Q: The target is thiamine-monophosphate kinase from Actinomycetes.

Target sequence: MSAEFELIDRITRDLSVGDDVMLSVGDDAAVLRFSGDTVVTTDLLIENVHFKRQWSSARAVGRKAVAVNVSDVEAMGARPSSVVVALAFPKDLDQEWVAEFEDGVKEECATAGVSLVGGDLSSASAIAICVTAIGDLEGRRPITRGGAKAGEVVAVKGNLGWSAAGLTVLQRGFGSPKDMVAEHLTPSVPYGQGIVASDAGATAMLDISDGLLADLGHLCERSGVGIDVDTSLLEIPDGVSRVAAATGKNPLGFVIAGGEDHALAATFRNEAVVPKGWRVVGTVNDSGAVTVDGEPWEGSAGWDHFA

Starting minibinder sequence: SSSSSSRRLKMALVAIPIRKYVKKAKKNGADDEVDEFMLEFLKSQFGLDDEEMEIAKAMLEIYKNQ

Predicted structure:
Amino acid sequence: MSAEFELIDRITRDLSVGDDVMLSVGDDAAVLRFSGDTVVTTDLLIENVHFKRQWSSARAVGRKAVAVNVSDVEAMGARPSSVVVALAFPKDLDQEWVAEFEDGVKEECATAGVSLVGGDLSSASAIAICVTAIGDLEGRRPITRGGAKAGEVVAVKGNLGWSAAGLTVLQRGFGSPKDMVAEHLTPSVPYGQGIVASDAGATAMLDISDGLLADLGHLCERSGVGIDVDTSLLEIPDGVSRVAAATGKNPLGFVIAGGEDHALAATFRNEAVVPKGWRVVGTVNDSGAVTVDGEPWEGSAGWDHFA
Amino acid sequence: SSSSSSRRLKMALVAIPIRKYVKKAKKNGADDEVDEFMLEFLKSQFGLDDEEMEIAKAMLEIYKNQ
């Protein structure tokens, strides 16, 4: 039995699939049955652009690939259902790396409650990953970036600032605090919270990938509104504070301007309808800009992406 | 080439990863060689023909200037 055949058998063995999967792996395509409109998104992870093998294990890369793509489905207010994962890699890459990558994919699929329903292995000069994530709106309307109105509130679900703190630690050549590093390597997506927000009447939503302020700027542009972030409503995690102190950076900058959080930010008609576990962080107004405590943000962000 | 509506859907899906790639590549200092690798990977994943590749390259340049 060839090494490639053994790897394929290992990858496909013991796959769990959800009730919406009518035909899974082993044919020309998978067959899914949904009750509402389908959300489809696709994204890439390119070696030395989205991850570095010197920082991230194959398992963590596999988990990240699923997490960041399922986050986009969550941000539309859909229930994530399934992923298809294509991996391209150099011929001289250790096949154990590929096996560990696929174990990470399976692990995160289980955490997210999604089914791995297809994939591909191919050759390339570097590691590249393409994930297509599929979700079911189940009769809900998609929640876009363009629905916010002045007078509403902005709330967040998920971690802010952890990933940026972890990246800062890695860039300084350290591996601690481990929880911040782990969050950068594989973000903790608030699975299931997209439909919670939709059912609560969220008017606009997105995942936080560029940083809270930058992504709220996209929401403001698409909705034709402004947003003021109230720093008294933000939480600065202890790990973020420790990294900020150790590196001479403003801890607030990690929380509001740090990237790759993959938390959800949404607007709601008023505070009373914000779901339990979501944190109100600001208000929607007519200013046309994102402000912090009523002023433009001029602080050093502290977020740096280095090759 | 594929029908007009099929091509439109494919290219709408392709726009998503190109836009996200540009944001990350700018921050990480990716060069033309990495850009070309990304485009060839997209070509293989979506089955892009030569005309679709020219559209993808144009999207890349447009998003870089945003």

A: All structures and binding effects discussed here are computed predictions, not experimental measurements.

Q: What do the binder mutations K24A and Q45V do?

A: Predicted affinity increases, and this design becomes the baseline. In helix 1, A24 still rests against target H50, but gives up the lysine's contact with V49 and its salt bridge to E260. In helix 2, V45 touches target C130 as the glutamine does. A nonpolar valine may suit that cysteine better, though either mutation could account for the gain.

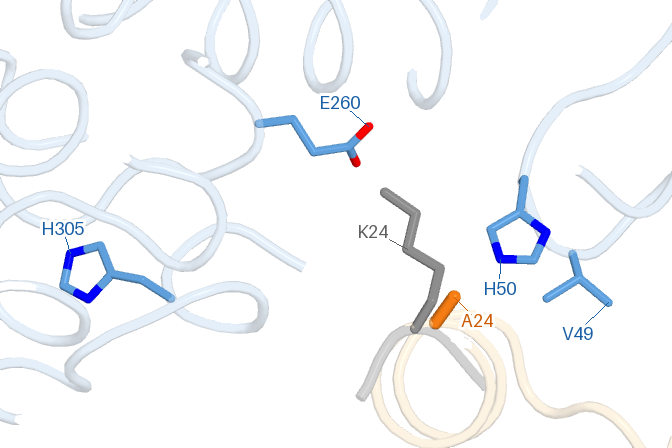
K24A near target V49, H50 and E260, with the old side chain gray, the new one orange and target residues blue. The close-ups each come from a single predicted structure, whose polar contacts are dashed; the text follows the consensus of the predictions, so the two can differ.

Q: What about adding A25F and K27Q in helix 1?

A: They are predicted to impair binding, so neither is kept. Binder A25 grazes target V49, whereas the larger phenylalanine finds no lasting partner. Position 27 has no steady contact as either lysine or glutamine, so the contacts explain little of this loss.

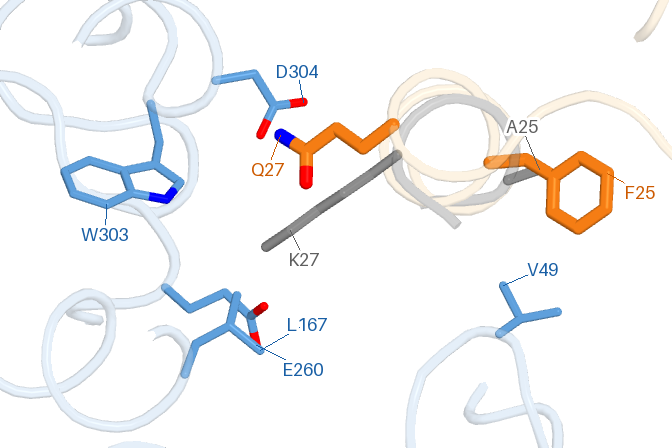
A25F and K27Q, shown with target V49, L167, E260 and W303.

Q: How does the design with F41A and F46Y fare?

A: Predicted affinity decreases sharply. In the baseline, F41 on helix 2 lies against target L44, A88, A128, I129 and C130, a largely hydrophobic strand surface, while binder F46 meets target T42. The mutant cannot be placed reliably. Losing the ring at 41 is a plausible cause, but the added hydroxyl at 46 may also matter.

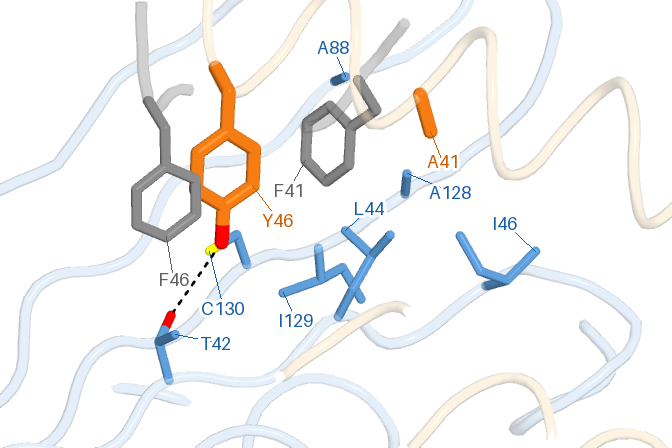
F41A and F46Y, with target T42, L44, A88 and C130.

Q: And N28L with V45E?

A: This pair is predicted to destabilize the complex greatly. In helix 1, leucine touches target V49 but cannot reproduce the asparagine's hydrogen bond to its backbone. Binder E45 brings a negative charge close to target D120, which suggests repulsion. Elsewhere, binder L13 loses contact with target V40.

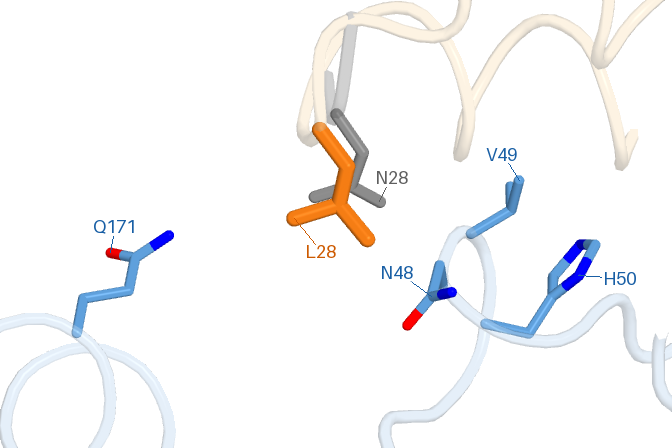
N28L alongside target N48, V49 and H50.

Q: What happens with L13R and K20T, both in helix 1?

A: They are predicted to be very harmful. In the baseline, L13 sits against target V40, and K20 forms salt bridges with target D43 and D72. The mutations put a charge at a nonpolar contact and remove one from an acidic site. Both could hurt, although the mutant's position is too uncertain to assign new contacts.

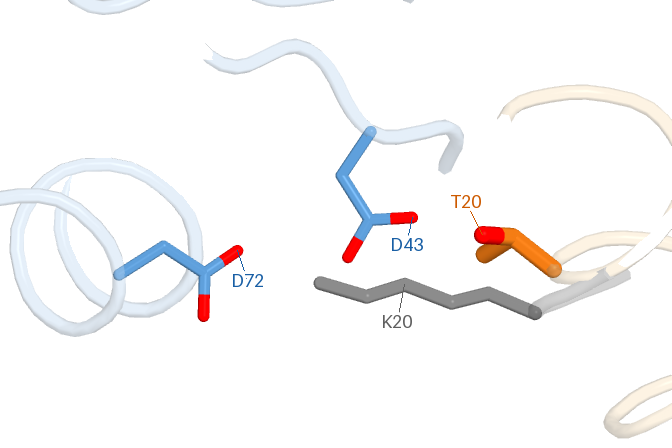
K20T with target D43 and D72.

Q: What is the effect of L13F and F37I?

A: Predicted affinity decreases. Binder F13 reaches target T42 as well as V40. In helix 2, however, F37 packs against target I46, A124, A126 and A128, while isoleucine only skims S125 and A126. Binder F41 gains target A86, and binder F46 loses target T42. The lost aromatic packing at 37 may outweigh the gains.

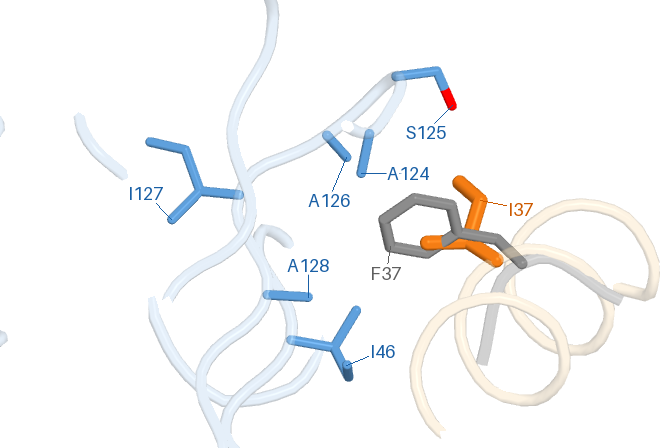
F37I beside target I46 and the stretch from A124 to A128.

Q: How about A24F together with V34L?

A: The combination is predicted to destabilize the complex. Binder F24 shifts from target H50 to V49, and L34 in helix 2 also settles against V49, which the original valine only brushes. Meanwhile, binder N28 loses its hydrogen bond to that residue's backbone. Extra bulk around this target loop may disturb the polar contact.

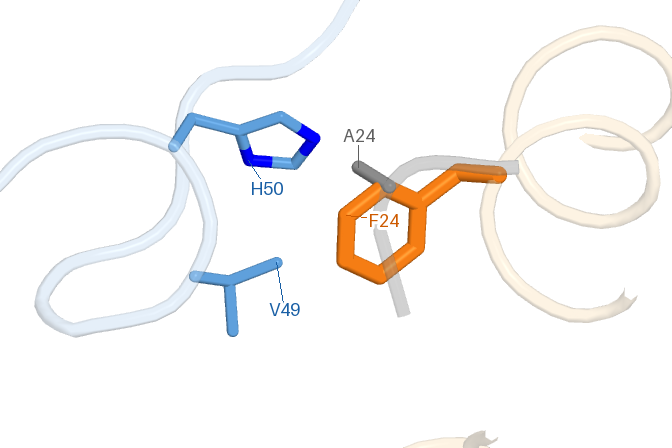
A24F next to target V49 and H50.

Q: What do Y21D and F41I give?

A: A large decrease in predicted affinity, with no trustworthy bound arrangement. In the baseline, Y21 on helix 1 covers target I46 and V49, where a charged aspartate would probably fit poorly. Isoleucine keeps binder position 41 hydrophobic but lacks the broad ring that spans target L44, A88 and C130. Their effects cannot be separated here.

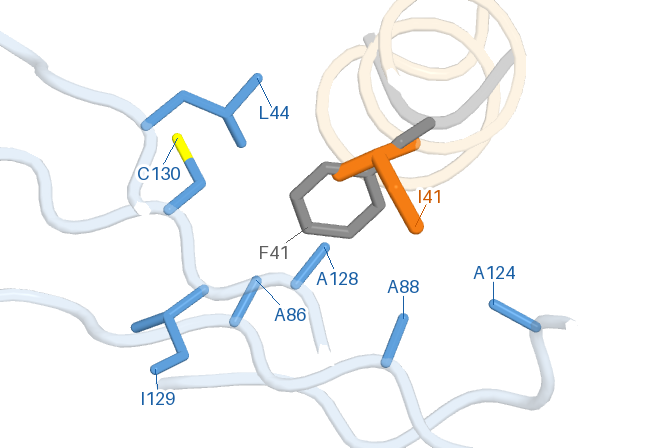
F41I among target L44, A88, A128, I129 and C130.

Q: Suppose the mutations are V34F and F41Y?

A: Together they are predicted to impair binding. Binder F34 contacts target N48 and V49. Binder Y41 retains the phenylalanine's packing and adds hydrogen bonds to the backbone of target A86, A128 and C130. These added contacts do not explain the decline. Burying a hydroxyl may cost more than its bonds return, or the ring at 34 may crowd the loop.

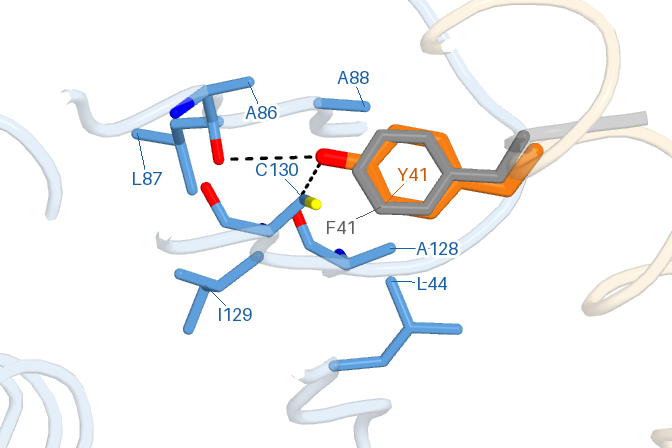
F41Y with target L44, A86, A128 and C130.

Q: How do Y21A and A25G compare with the baseline?

A: They are predicted to be strongly harmful. Neither new residue keeps a steady hold on the target. Binder A24 also loses target H50, and binder N28 loses its hydrogen bond to target V49, although binder V34 now packs against that valine. Removing the tyrosine ring may leave this region unsupported, and glycine may loosen helix 1.

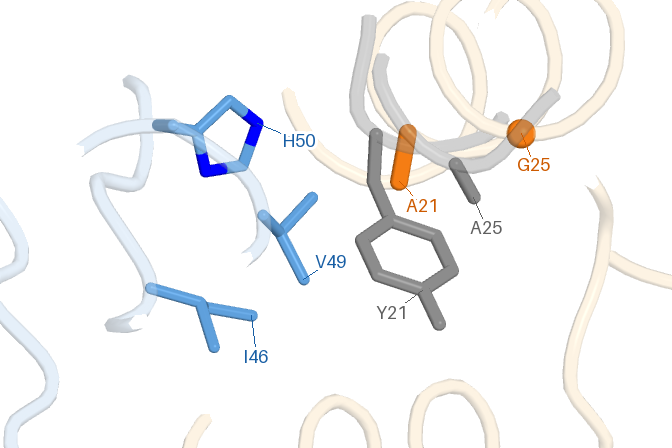
Y21A and A25G near target I46, V49 and H50.

Q: And the design carrying I16Q and Y21I?

A: Predicted affinity decreases steeply, and the binder has no dependable placement. In the baseline, I16 on helix 1 only lightly touches target T41 and T42. Isoleucine at 21 may be a poor substitute for the flat tyrosine ring, but the more polar glutamine at 16 could contribute too.

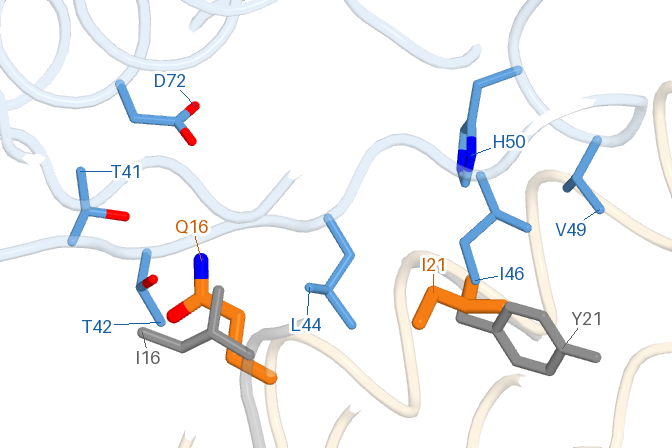
I16Q and Y21I, shown with target T41, T42, I46 and V49.

Q: What comes of P17A and S44H?

A: They are predicted to improve binding greatly, and they join K24A and Q45V in the new baseline. In helix 2, S44 has no lasting target contact, whereas histidine hydrogen-bonds to target D120 and rests against S122. In helix 1, A17 keeps target L44 but drops the proline's contacts with T42 and D43.

Nearby, binder L13 gains target T42, and binder K20 trades its salt bridge with target D43 for hydrogen bonds to T41 and the T42 backbone. Replacing proline may allow a more regular helix while histidine extends the interface, but neither mutation is assessed alone.

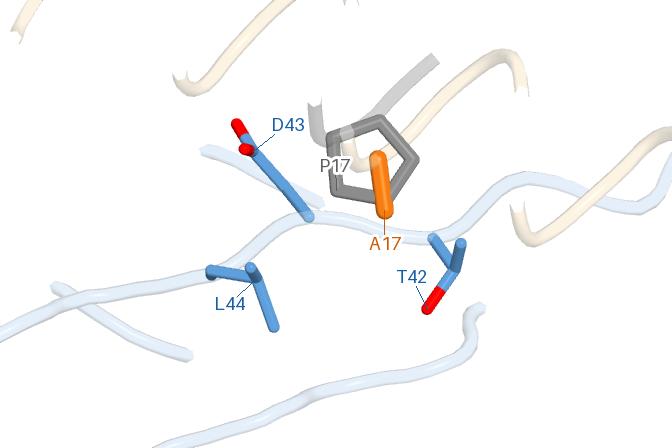
P17A beside target T42, D43 and L44.

Q: What do V34T and D35Q do to that baseline?

A: They are predicted to be harmless but bring no clear benefit, so the baseline stays. Threonine is close to valine in shape and makes the same glancing contact with target I46 and V49. Its helix 2 neighbor, position 35, has no steady target partner in either form.

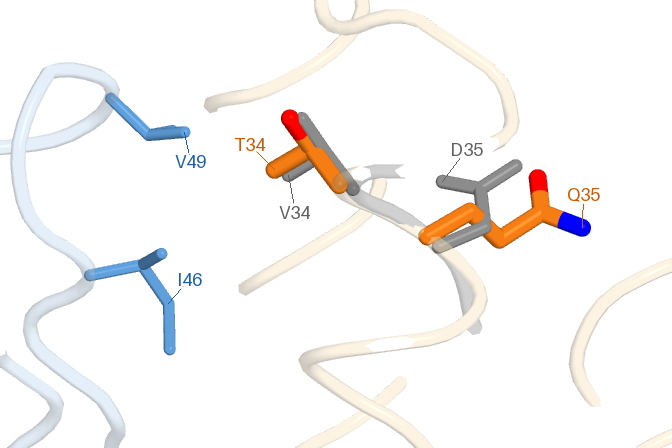
V34T and D35Q with target I46 and V49.

Q: What about N28R and F37V?

A: Predicted affinity decreases. Binder R28 preserves the packing and backbone hydrogen bond at target V49, adding contact with L167 and a salt bridge to E260. Binder V37, however, just grazes target S125, forfeiting the phenylalanine's packing, and binder K20 loses its bond to the target T42 backbone. As with F37I, the missing ring is a likely cost.

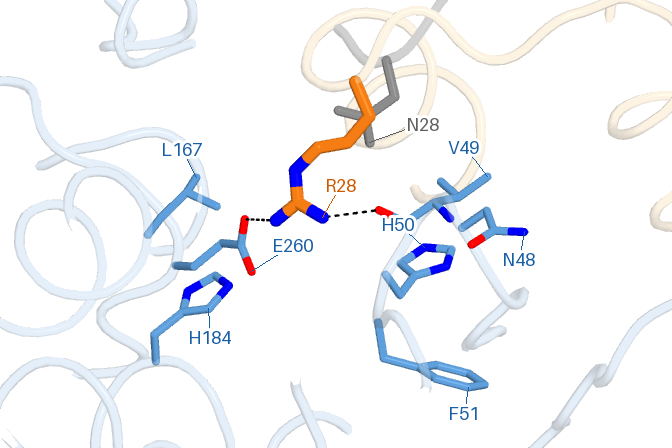
N28R with target V49, L167 and E260.

Q: Which design is best overall?

A: The one carrying P17A, K24A, S44H and Q45V. Its predicted affinity is far higher than the starting design's, and its interface is modelled with confidence.

Final sequence: SSSSSSRRLKMALVAIAIRKYVKAAKKNGADDEVDEFMLEFLKHVFGLDDEEMEIAKAMLEIYKNQ

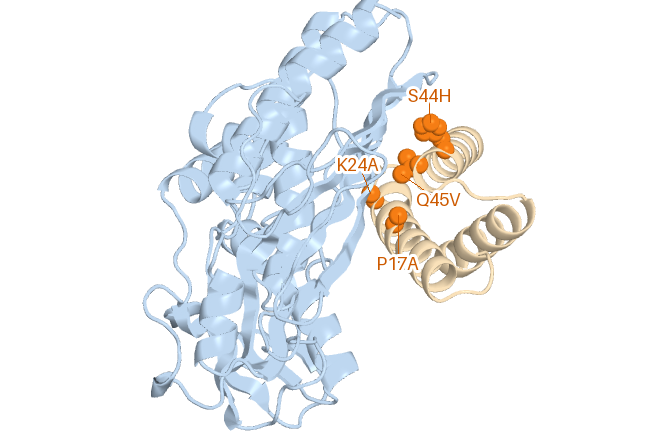
The whole final complex, with the target pale blue, the binder pale orange and side chains that differ from the start as orange spheres.

Q: What does this target want from a binder?

A: The predictions favor aromatic side chains on its nonpolar surfaces: binder F41 against target L44, A88 and C130, F37 against target I46 and the A124 to A128 stretch, and Y21 against target I46. Every design replacing one of these does worse, though always with another mutation present.

Around that core, they favor well-placed polar groups: binder K20 by target D72, T41 and T42, N28 at the target V49 backbone, and H44 by target D120. Binder K23 and K27 also pair with target D210 in the best model. Alanine at binder positions 17 and 24, and nonpolar residues at 13 and 45, complete the preferred pattern.

The predictions argue against shrinking the aromatic residues, crowding target V49 with larger hydrophobic groups, placing an acid near target D120 and, more tentatively, having proline or glycine within helix 1. Added contacts alone do not guarantee higher predicted affinity.